# Interface variants of a 92-residue minibinder against a T9SS type A sorting domain-containing protein

The target is the T9SS type A sorting domain-containing protein from Flavobacterium jejuense, shown here as the stretch that was modelled.

Target sequence: YPNPVKDMLNLEYTSDITSISIFNLLGQEVLSKEVNSTSVKVNMSQLNSGAYIVNITIDGEQQVIKVIKE

Starting binder sequence: GIVDIFAPKNGNYLIVYGTDDGDDDEDFSVPVIFNLLKEKAKKKPKTVEEAKENLKEVLKLLKEKGVKFKDAEEVEEEDSDPPLTLTITLVN

A model of the two together, with the target as the first chain:
Amino acid sequence: YPNPVKDMLNLEYTSDITSISIFNLLGQEVLSKEVNSTSVKVNMSQLNSGAYIVNITIDGEQQVIKVIKE
Amino acid sequence: GIVDIFAPKNGNYLIVYGTDDGDDDEDFSVPVIFNLLKEKAKKKPKTVEEAKENLKEVLKLLKEKGVKFKDAEEVEEEDSDPPLTLTITLVN
Repeated sequence: YPNPVKDMLNLEYTSDITSISIFNLLGQEVLSKEVNSTSVKVNMSQLNSGAYIVNITIDGEQQVIKVIKE
Repeated sequence: GIVDIFAPKNGNYLIVYGTDDGDDDEDFSVPVIFNLLKEKAKKKPKTVEEAKENLKEVLKLLKEKGVKFKDAEEVEEEDSDPPLTLTITLVN
């Protein structure tokens, strides 16, 4: 909810991000990306407005956040 | 713009923010925030309380460095992953 995104979703991590996956609220994966870097930019401009679940693989574990596409 | 900082399960910090094409105002603030969080991550906070204190220190240092923000809101959810989020609303 507090992460409104118009075009680009930007992620910065104080270590390496392994990968990201983005799911809609129906549980469908809409985007997947190998990163292997401390930062990633994700183009969400083609996605429908609404809430999305971002699953981030970091340090051998998963971090899940919610973003709002506007 | 809005910048979310997720405080760690493992002693690292995740910064999440959106940009649109041609919006470069937040480029100045995000590198400053990231560098401060890298220093805090070196000490590997072990508890949510330790991470919370680190985020308070980051806000203080941002003000000292001249980073302007309208609002900063901290949310702690003990059973969440991440358990702690800081949301900063930046002013350019």

Every structure and every outcome below is computed, not measured: these are predictions of binding that rest on a model's own judgement of the interface.

## Loop 81–82 and helix 1

The first variant carries Asp81Pro and Pro82Leu, neighbours in a binder loop. In the starting design, Asp81 hydrogen-bonds to the target's Gln63, while Pro82 only grazes Gln63 and Val64. Predicted binding is essentially unchanged, so the starting design remains the best design so far. Leu82 now packs against Gln63, but Pro81 has no hydrogen bond to offer. Elsewhere, binder Asn12 loses its bond to target Asp59, and Ile15 its packing on Glu12. The added aliphatic contact may roughly offset these losses.

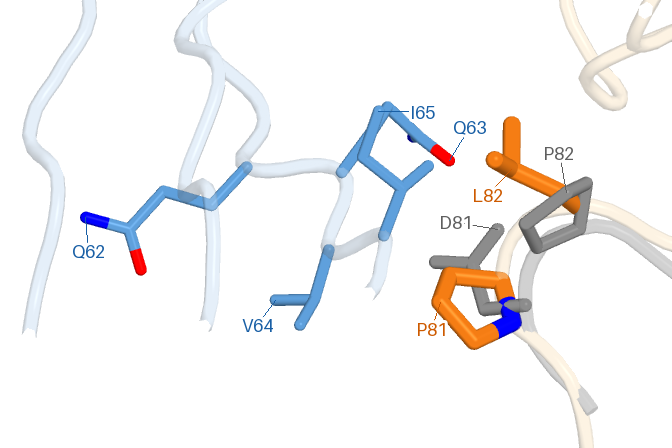
Close-up of Pro82Leu and Asp81Pro, with the old side chains in gray, the new ones in orange and target residues Gln62, Gln63, Val64 and Ile65 in blue. Only one of the repeated predictions is pictured each time, with dashes for its possible hydrogen bonds; the text counts only contacts that most of the models share.

The next variant combines Phe34Asn and Ala41Asn, both on helix 1. Phe34 lies against the target's Glu12, Tyr13 and Thr14, and Ala41 against Thr14. The pair is predicted to be severely damaging and is not kept. Asn41 holds its contact with Thr14, but Asn34 is left with a light touch on Glu12, and binder Asn10 and Asn12 lose their hydrogen bonds to target Tyr13 and Asp59. A small polar side chain probably cannot replace the aromatic surface of Phe34, though the two mutations are not separated.

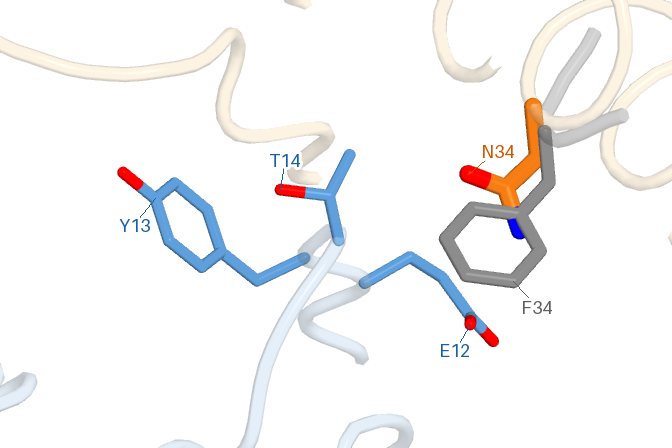
Close-up of Phe34Asn with target residues Glu12, Tyr13 and Thr14.

## Strand 2 and its surroundings

Ile2Met and Asn12Leu come together in the next variant. Ile2, on strand 1, makes slight contact with the target's Pro4; Asn12, on strand 2, packs on Tyr13 and hydrogen-bonds to Thr14 and Asp59. Predicted affinity is far lower, and the best design so far stands. The model no longer places the binder dependably, so no new contacts can be read. Leu12 cannot form the side-chain hydrogen bonds open to Asn, which may contribute.

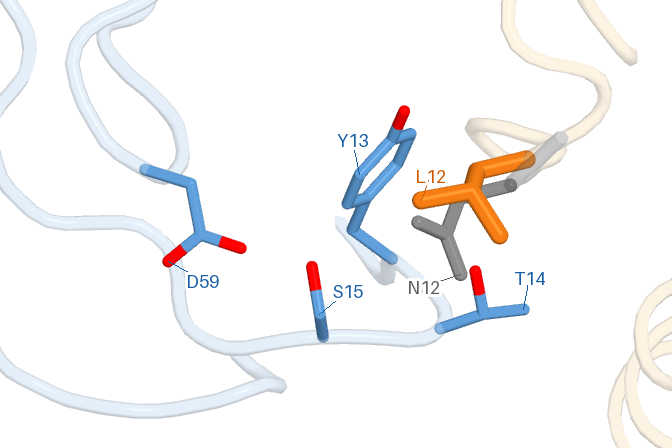
Close-up of Asn12Leu with target residues Tyr13, Thr14, Ser15 and Asp59.

Four mutations follow: Tyr13Leu, Asp21Glu, Ala41Leu and Asp81Glu. Tyr13 pairs with the target's Thr14 through its backbone and also packs there; Asp21 makes a backbone hydrogen bond to Asp7; Ala41 touches Thr14 and Asp81 bonds to Gln63. Predicted binding is plainly reduced, and none of the four is carried forward. Leu13 only brushes target Glu12 and Tyr13, Leu41 and Glu81 find no lasting partner, and Glu21 keeps its backbone bond while setting its negative charge beside that of Asp7. Binder Asn12 gains a backbone bond to Tyr13, but it and Asn10 lose their bonds to Asp59, and Asn10 its bond to Tyr13. Loss of the aromatic ring at position 13 is one plausible cause among four.

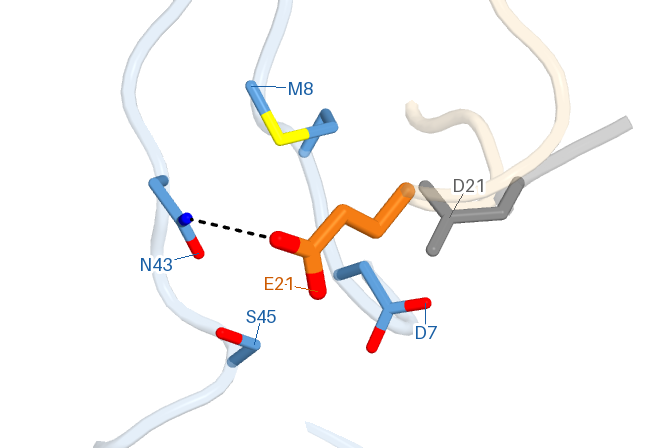
Close-up of Asp21Glu with target residues Asp7, Met8, Asn43 and Ser45.

Lys9His and Ala41Leu make up the next variant. Lys9 has no settled contact with the target, and Ala41 packs on Thr14. The combination is expected to hurt binding badly, and the best design so far is retained. His9 is as unengaged as Lys9 was, whereas Leu41 loses Thr14, and the bonds from binder Asn10 and Asn12 to target Tyr13 and Asp59 disappear again. The extra bulk of Leu at 41 is the likelier culprit, although this variant does not isolate it.

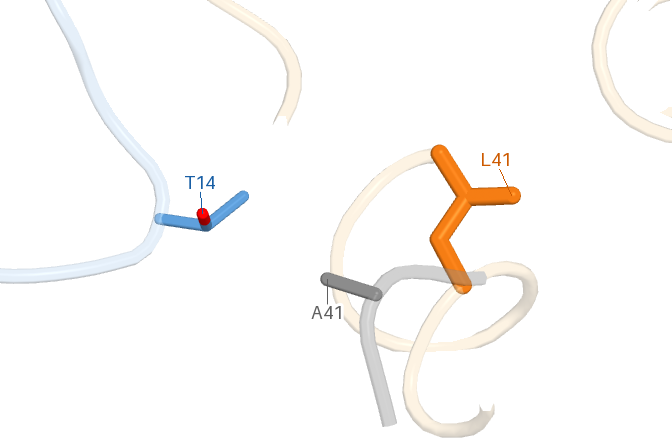
Close-up of Ala41Leu with target residue Thr14.

Another variant joins Ile15Val, Val16Ile, Gly22Asp and Pro82Ile. Ile15 pairs with the target's Glu12 through its backbone and packs on it, Val16 packs on Leu11 and Ile65, Gly22 is free of the target, and Pro82 skims Gln63 and Val64. As a set they are predicted to be tolerated, with no real change, so they are not adopted. Val15 keeps the backbone pairing but not the packing; Ile16 holds its partners and adds a backbone bond to Asn3; Ile82 packs on Gln63; Asp22 stays free. Binder Tyr17 gains a hydrogen bond to Glu12, while Lys38 leaves Thr14. Exchanging one aliphatic side chain for another probably preserves the character of the strand.

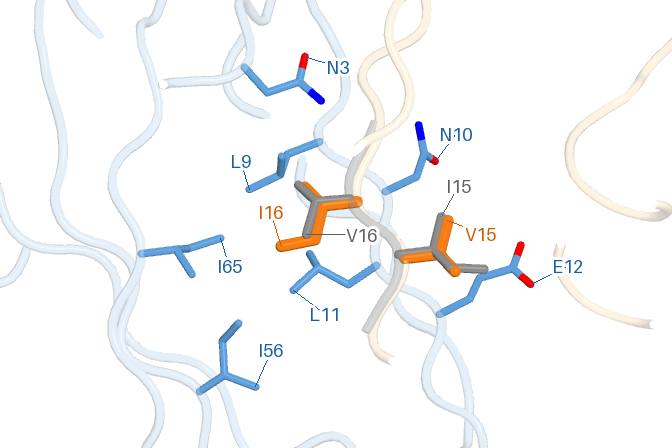
Close-up of Val16Ile and Ile15Val with target residues Asn3, Leu9, Asn10, Leu11, Glu12, Ile56 and Ile65.

Tyr13Ala and Tyr17Trp alter two strand 2 tyrosines. Tyr13 pairs with and packs on the target's Thr14; Tyr17 does the same with Asn10. Predicted affinity drops steeply, and both tyrosines remain in the best design so far. The variant's pose is too uncertain to yield contacts. Ala13 gives up an entire aromatic side chain, a likely cost, but the share due to Trp17 is unknown.

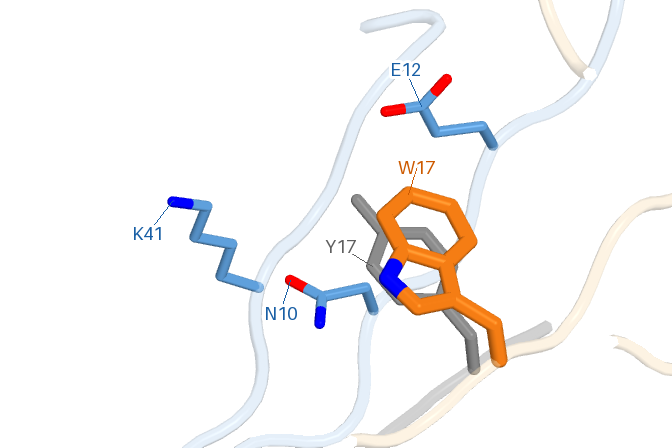
Close-up of Tyr17Trp with target residues Asn10, Glu12 and Lys41.

## Strand 1, the turn at 20–21 and Tyr17

Ile2Val is paired with Leu37Glu on helix 1. In the best design so far these residues make only faint contact, Ile2 with the target's Pro4 and Leu37 with Thr14. Even so, predicted binding is greatly reduced, and neither mutation is kept. No trustworthy arrangement emerges for the variant. Glu37 puts a charge where a hydrophobic side chain was, but such light contacts do not explain so large a loss.

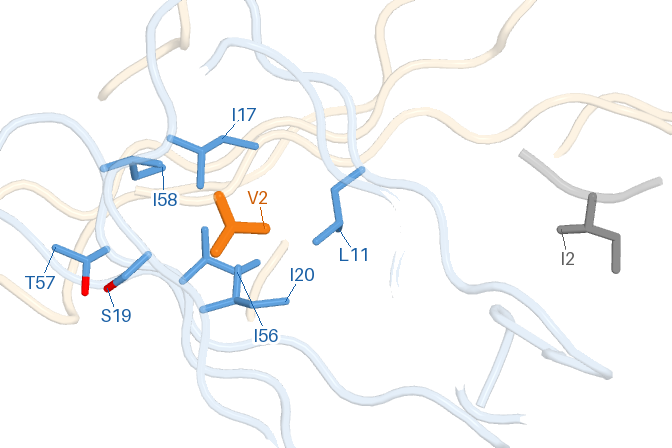
Close-up of Ile2Val, the variant laid onto the earlier design's pose, with target residues Leu11, Ile17, Ser19, Ile20, Ile56, Thr57 and Ile58.

The next variant holds Ile2Leu, Asp20Glu, Asp21Thr and Leu37Ile. Ile2 and Leu37 again contribute faint contacts with target Pro4 and Thr14, Asp20 sits lightly by Lys6 and Asp7, and Asp21 makes its backbone bond to Asp7. The group is predicted to be strongly damaging, leaving the best design so far as it was. Yet Glu20 forms a salt bridge with Lys6, and Thr21 packs on Asp7 with an added hydrogen bond. Ile37 loses its touch on Thr14, and the bonds from binder Asn10 and Asn12 to Tyr13 and Asp59 are gone. The contacts do not show which mutation is responsible.

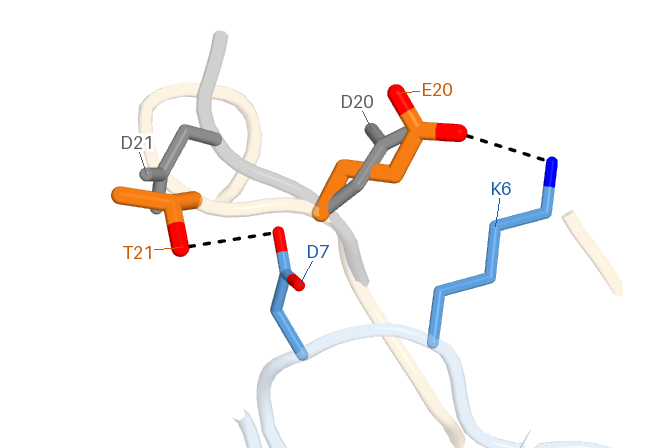
Close-up of Asp20Glu and Asp21Thr with target residues Lys6 and Asp7.

Phe6Lys and Tyr17Thr come next. Phe6, on strand 1, packs on the target's Ile65, and Tyr17 pairs with and packs on Asn10. Predicted affinity is much lower, so both aromatic residues stay. The model offers no reliable pose. A charged Lys is a poor match for hydrophobic Ile65, which may account for part of the loss.

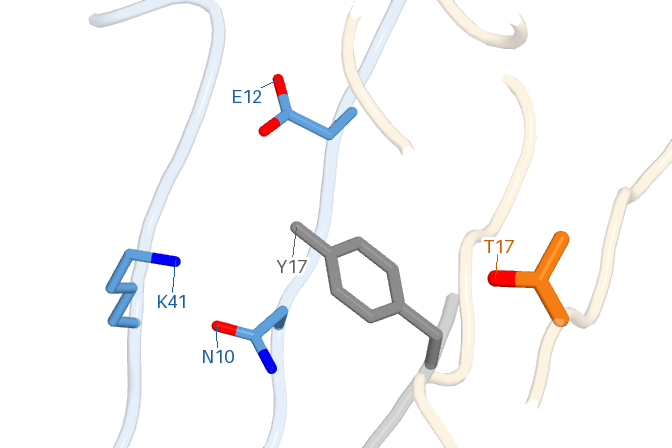
Close-up of Tyr17Thr, the variant laid onto the earlier design's pose, with target residues Asn10, Glu12 and Lys41.

Asn12Asp, Tyr13His, Leu14Phe and Tyr17Arg then change strand 2 at four places. Asn12 bonds to the target's Thr14 and Asp59, Tyr13 pairs with Thr14, Leu14 packs on Leu11 and Tyr13, and Tyr17 pairs with Asn10. Together they are expected to hurt severely, and the strand is left as it was. With binder placement unresolved, there are no new contacts to weigh. Asp12 would bring a negative charge towards Asp59, a possible source of repulsion.

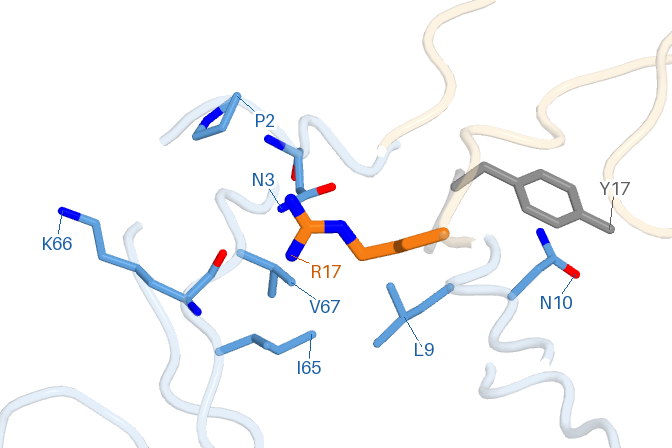
Close-up of Tyr17Arg, the variant laid onto the earlier design's pose, with target residues Pro2, Asn3, Leu9, Asn10, Ile65, Lys66 and Val67.

## Both strands and loop 82

Asn12Gly is combined with Pro82Met. Asn12 has its packing on target Tyr13 and its bonds to Thr14 and Asp59; Pro82 grazes Gln63 and Val64. Predicted binding is about level with the best design so far, which is not replaced. Gly12 merely brushes Tyr13 and Thr14, while Met82 packs on Gln63 and Ile65. Binder Tyr17 gains a bond to Glu12, but Ile15 and Lys38 lose their packing on Glu12 and Thr14. The larger hydrophobic side chain at 82 may compensate for what Gly12 gives up.

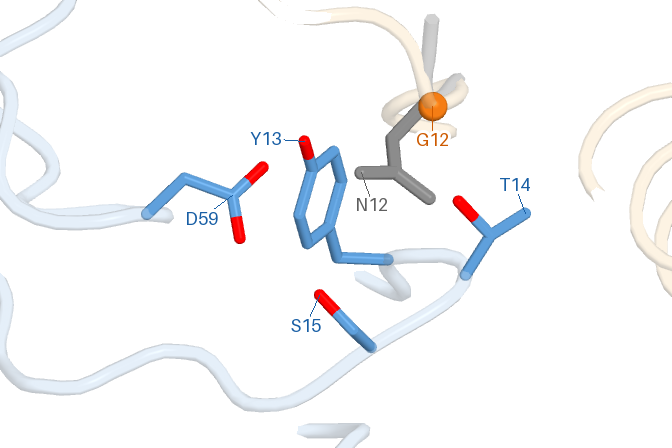
Close-up of Asn12Gly with target residues Tyr13, Thr14, Ser15 and Asp59.

Asp4Gln, Phe6Arg, Tyr13Lys and Phe34Trp form the next variant. Asp4 packs on the target's Asn3, Phe6 on Ile65, Tyr13 on Thr14, and Phe34 on Glu12, Tyr13 and Thr14. Predicted binding is drastically reduced, and all four original residues are kept. The pose is again unresolved. Two aromatic side chains give way to positive charges, a plausible reason, but the effects of Gln4 and Trp34 cannot be separated out.

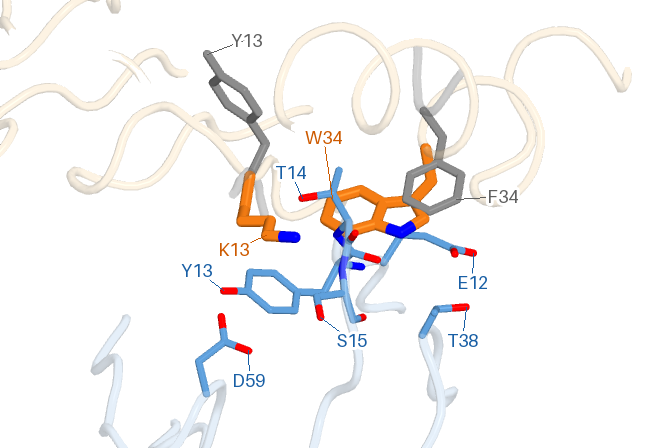
Close-up of Phe34Trp and Tyr13Lys, the variant laid onto the earlier design's pose, with target residues Glu12, Tyr13, Thr14, Ser15, Thr38 and Asp59.

Asp4Asn and Ile15Val make a pair across the two strands. Asp4 packs on target Asn3, and Ile15 pairs with and packs on Glu12. Predicted binding is improved, and both mutations are carried forward in a new best design so far. Asn4 hydrogen-bonds to Asn3 and to the backbone of Pro2, still packing on Asn3. Val15 retains only the backbone pairing, and binder Tyr17 gains a bond to Glu12. A neutral amide probably suits this polar spot better than a negative charge, though Val15 came with it.

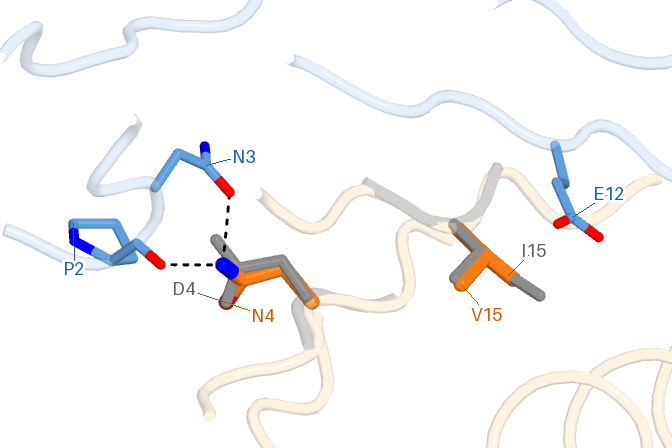
Close-up of Asp4Asn and Ile15Val with target residues Pro2, Asn3 and Glu12.

Onto that design go Phe6Tyr, Pro8Ile, Val15Leu and Pro82Met. Phe6 packs on the target's Ile65, Pro8 hardly meets Gln63, Val15 pairs with Glu12 through its backbone, and Pro82 packs on Gln63. The set is predicted to be advantageous, and all four join the best design so far. Tyr6 keeps Ile65 and adds a hydrogen bond to Asn3; Leu15 regains packing on Glu12; Ile8 lightly touches Tyr13 and Gln63; Met82 stays on Gln63. Tyr6 combines an aromatic ring with a polar group, which may help, but credit belongs to the four together.

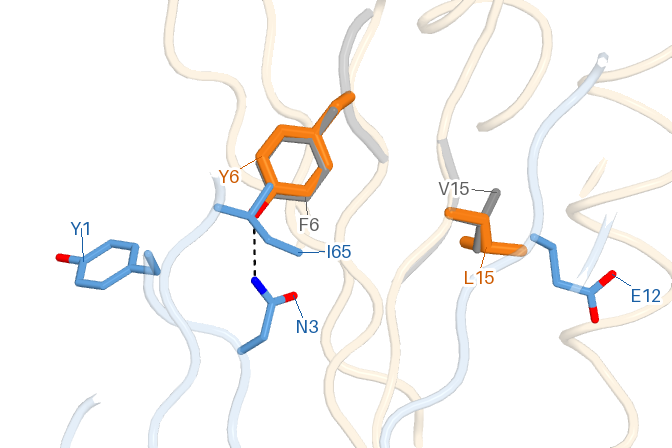
Close-up of Val15Leu and Phe6Tyr with target residues Tyr1, Asn3, Glu12 and Ile65.

## The far end of strand 2

Thr19Ser and Asp20Glu sit where strand 2 runs into the turn. Thr19 pairs with the target's Met8 through its backbone and hydrogen-bonds to Asn10; Asp20 packs on Lys6, with its negative charge near that of Asp7. Predicted affinity is effectively the same, so neither mutation is adopted. Ser19 keeps both partners and extends its backbone pairing to Asp7, and Glu20 forms a salt bridge with Lys6. Both replacements conserve polarity or charge, which probably explains the tolerance.

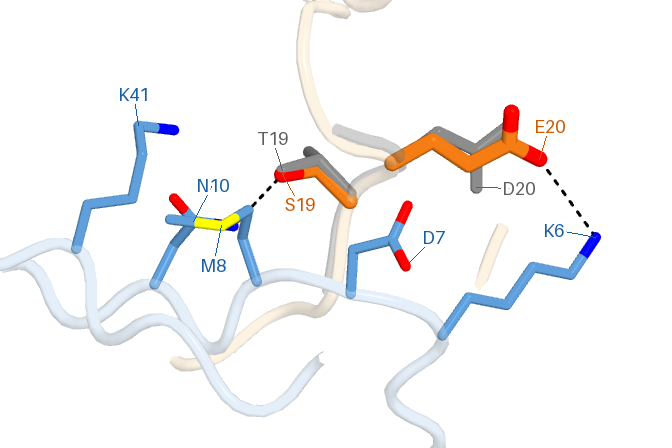
Close-up of Thr19Ser and Asp20Glu with target residues Lys6, Asp7, Met8, Asn10 and Lys41.

## The whole interface

The overall best design is therefore the start plus Asp4Asn, Phe6Tyr, Pro8Ile, Ile15Leu and Pro82Met, and its predicted binding is far better than that of the starting design.

Final binder sequence: GIVNIYAIKNGNYLLVYGTDDGDDDEDFSVPVIFNLLKEKAKKKPKTVEEAKENLKEVLKLLKEKGVKFKDAEEVEEEDSDMPLTLTITLVN

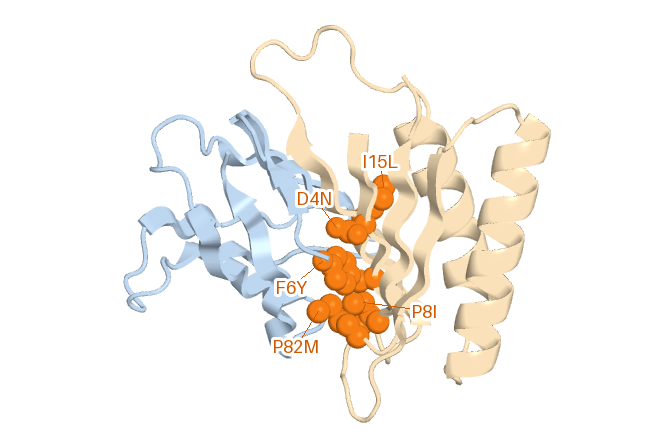
The whole final complex, with the target in pale blue, the binder in pale orange and the side chains that differ from the start as orange spheres.

## What this target wants from a binder

The predictions favor a binder whose strand 2 pairs with the target from Met8 to Thr14. Tyr13 and Tyr17 are best left as tyrosine: every variant that replaced either one lost predicted binding, although always alongside other mutations. Between them, positions 15 and 16 accept aliphatic side chains, which suit the pairing at Glu12 and the hydrophobic Leu11 and Ile65.

On strand 1, position 4 seems to want a small neutral amide for Asn3 and Pro2, and position 6 an aromatic residue for Ile65, with Tyr also reaching Asn3. Lys and Arg at position 6 appear only in variants that fare badly. Ile2 is best kept, since Met, Val and Leu all occur in losing combinations, for reasons the contacts leave open.

On helix 1, Phe34 offers aromatic surface to Glu12, Tyr13 and Thr14, and position 41 is safest small, because Leu there twice loses Thr14. At position 82, larger hydrophobic side chains pack on Gln63 and are at least tolerated. Asn12 can give way to Gly without a clear penalty in one pairing, but Leu and Asp are found only in failing sets. Near Lys6, an acidic residue at position 20 fits, and Asp or Glu will serve. The main things to avoid are charges in place of the aromatic residues, and bulk at position 41.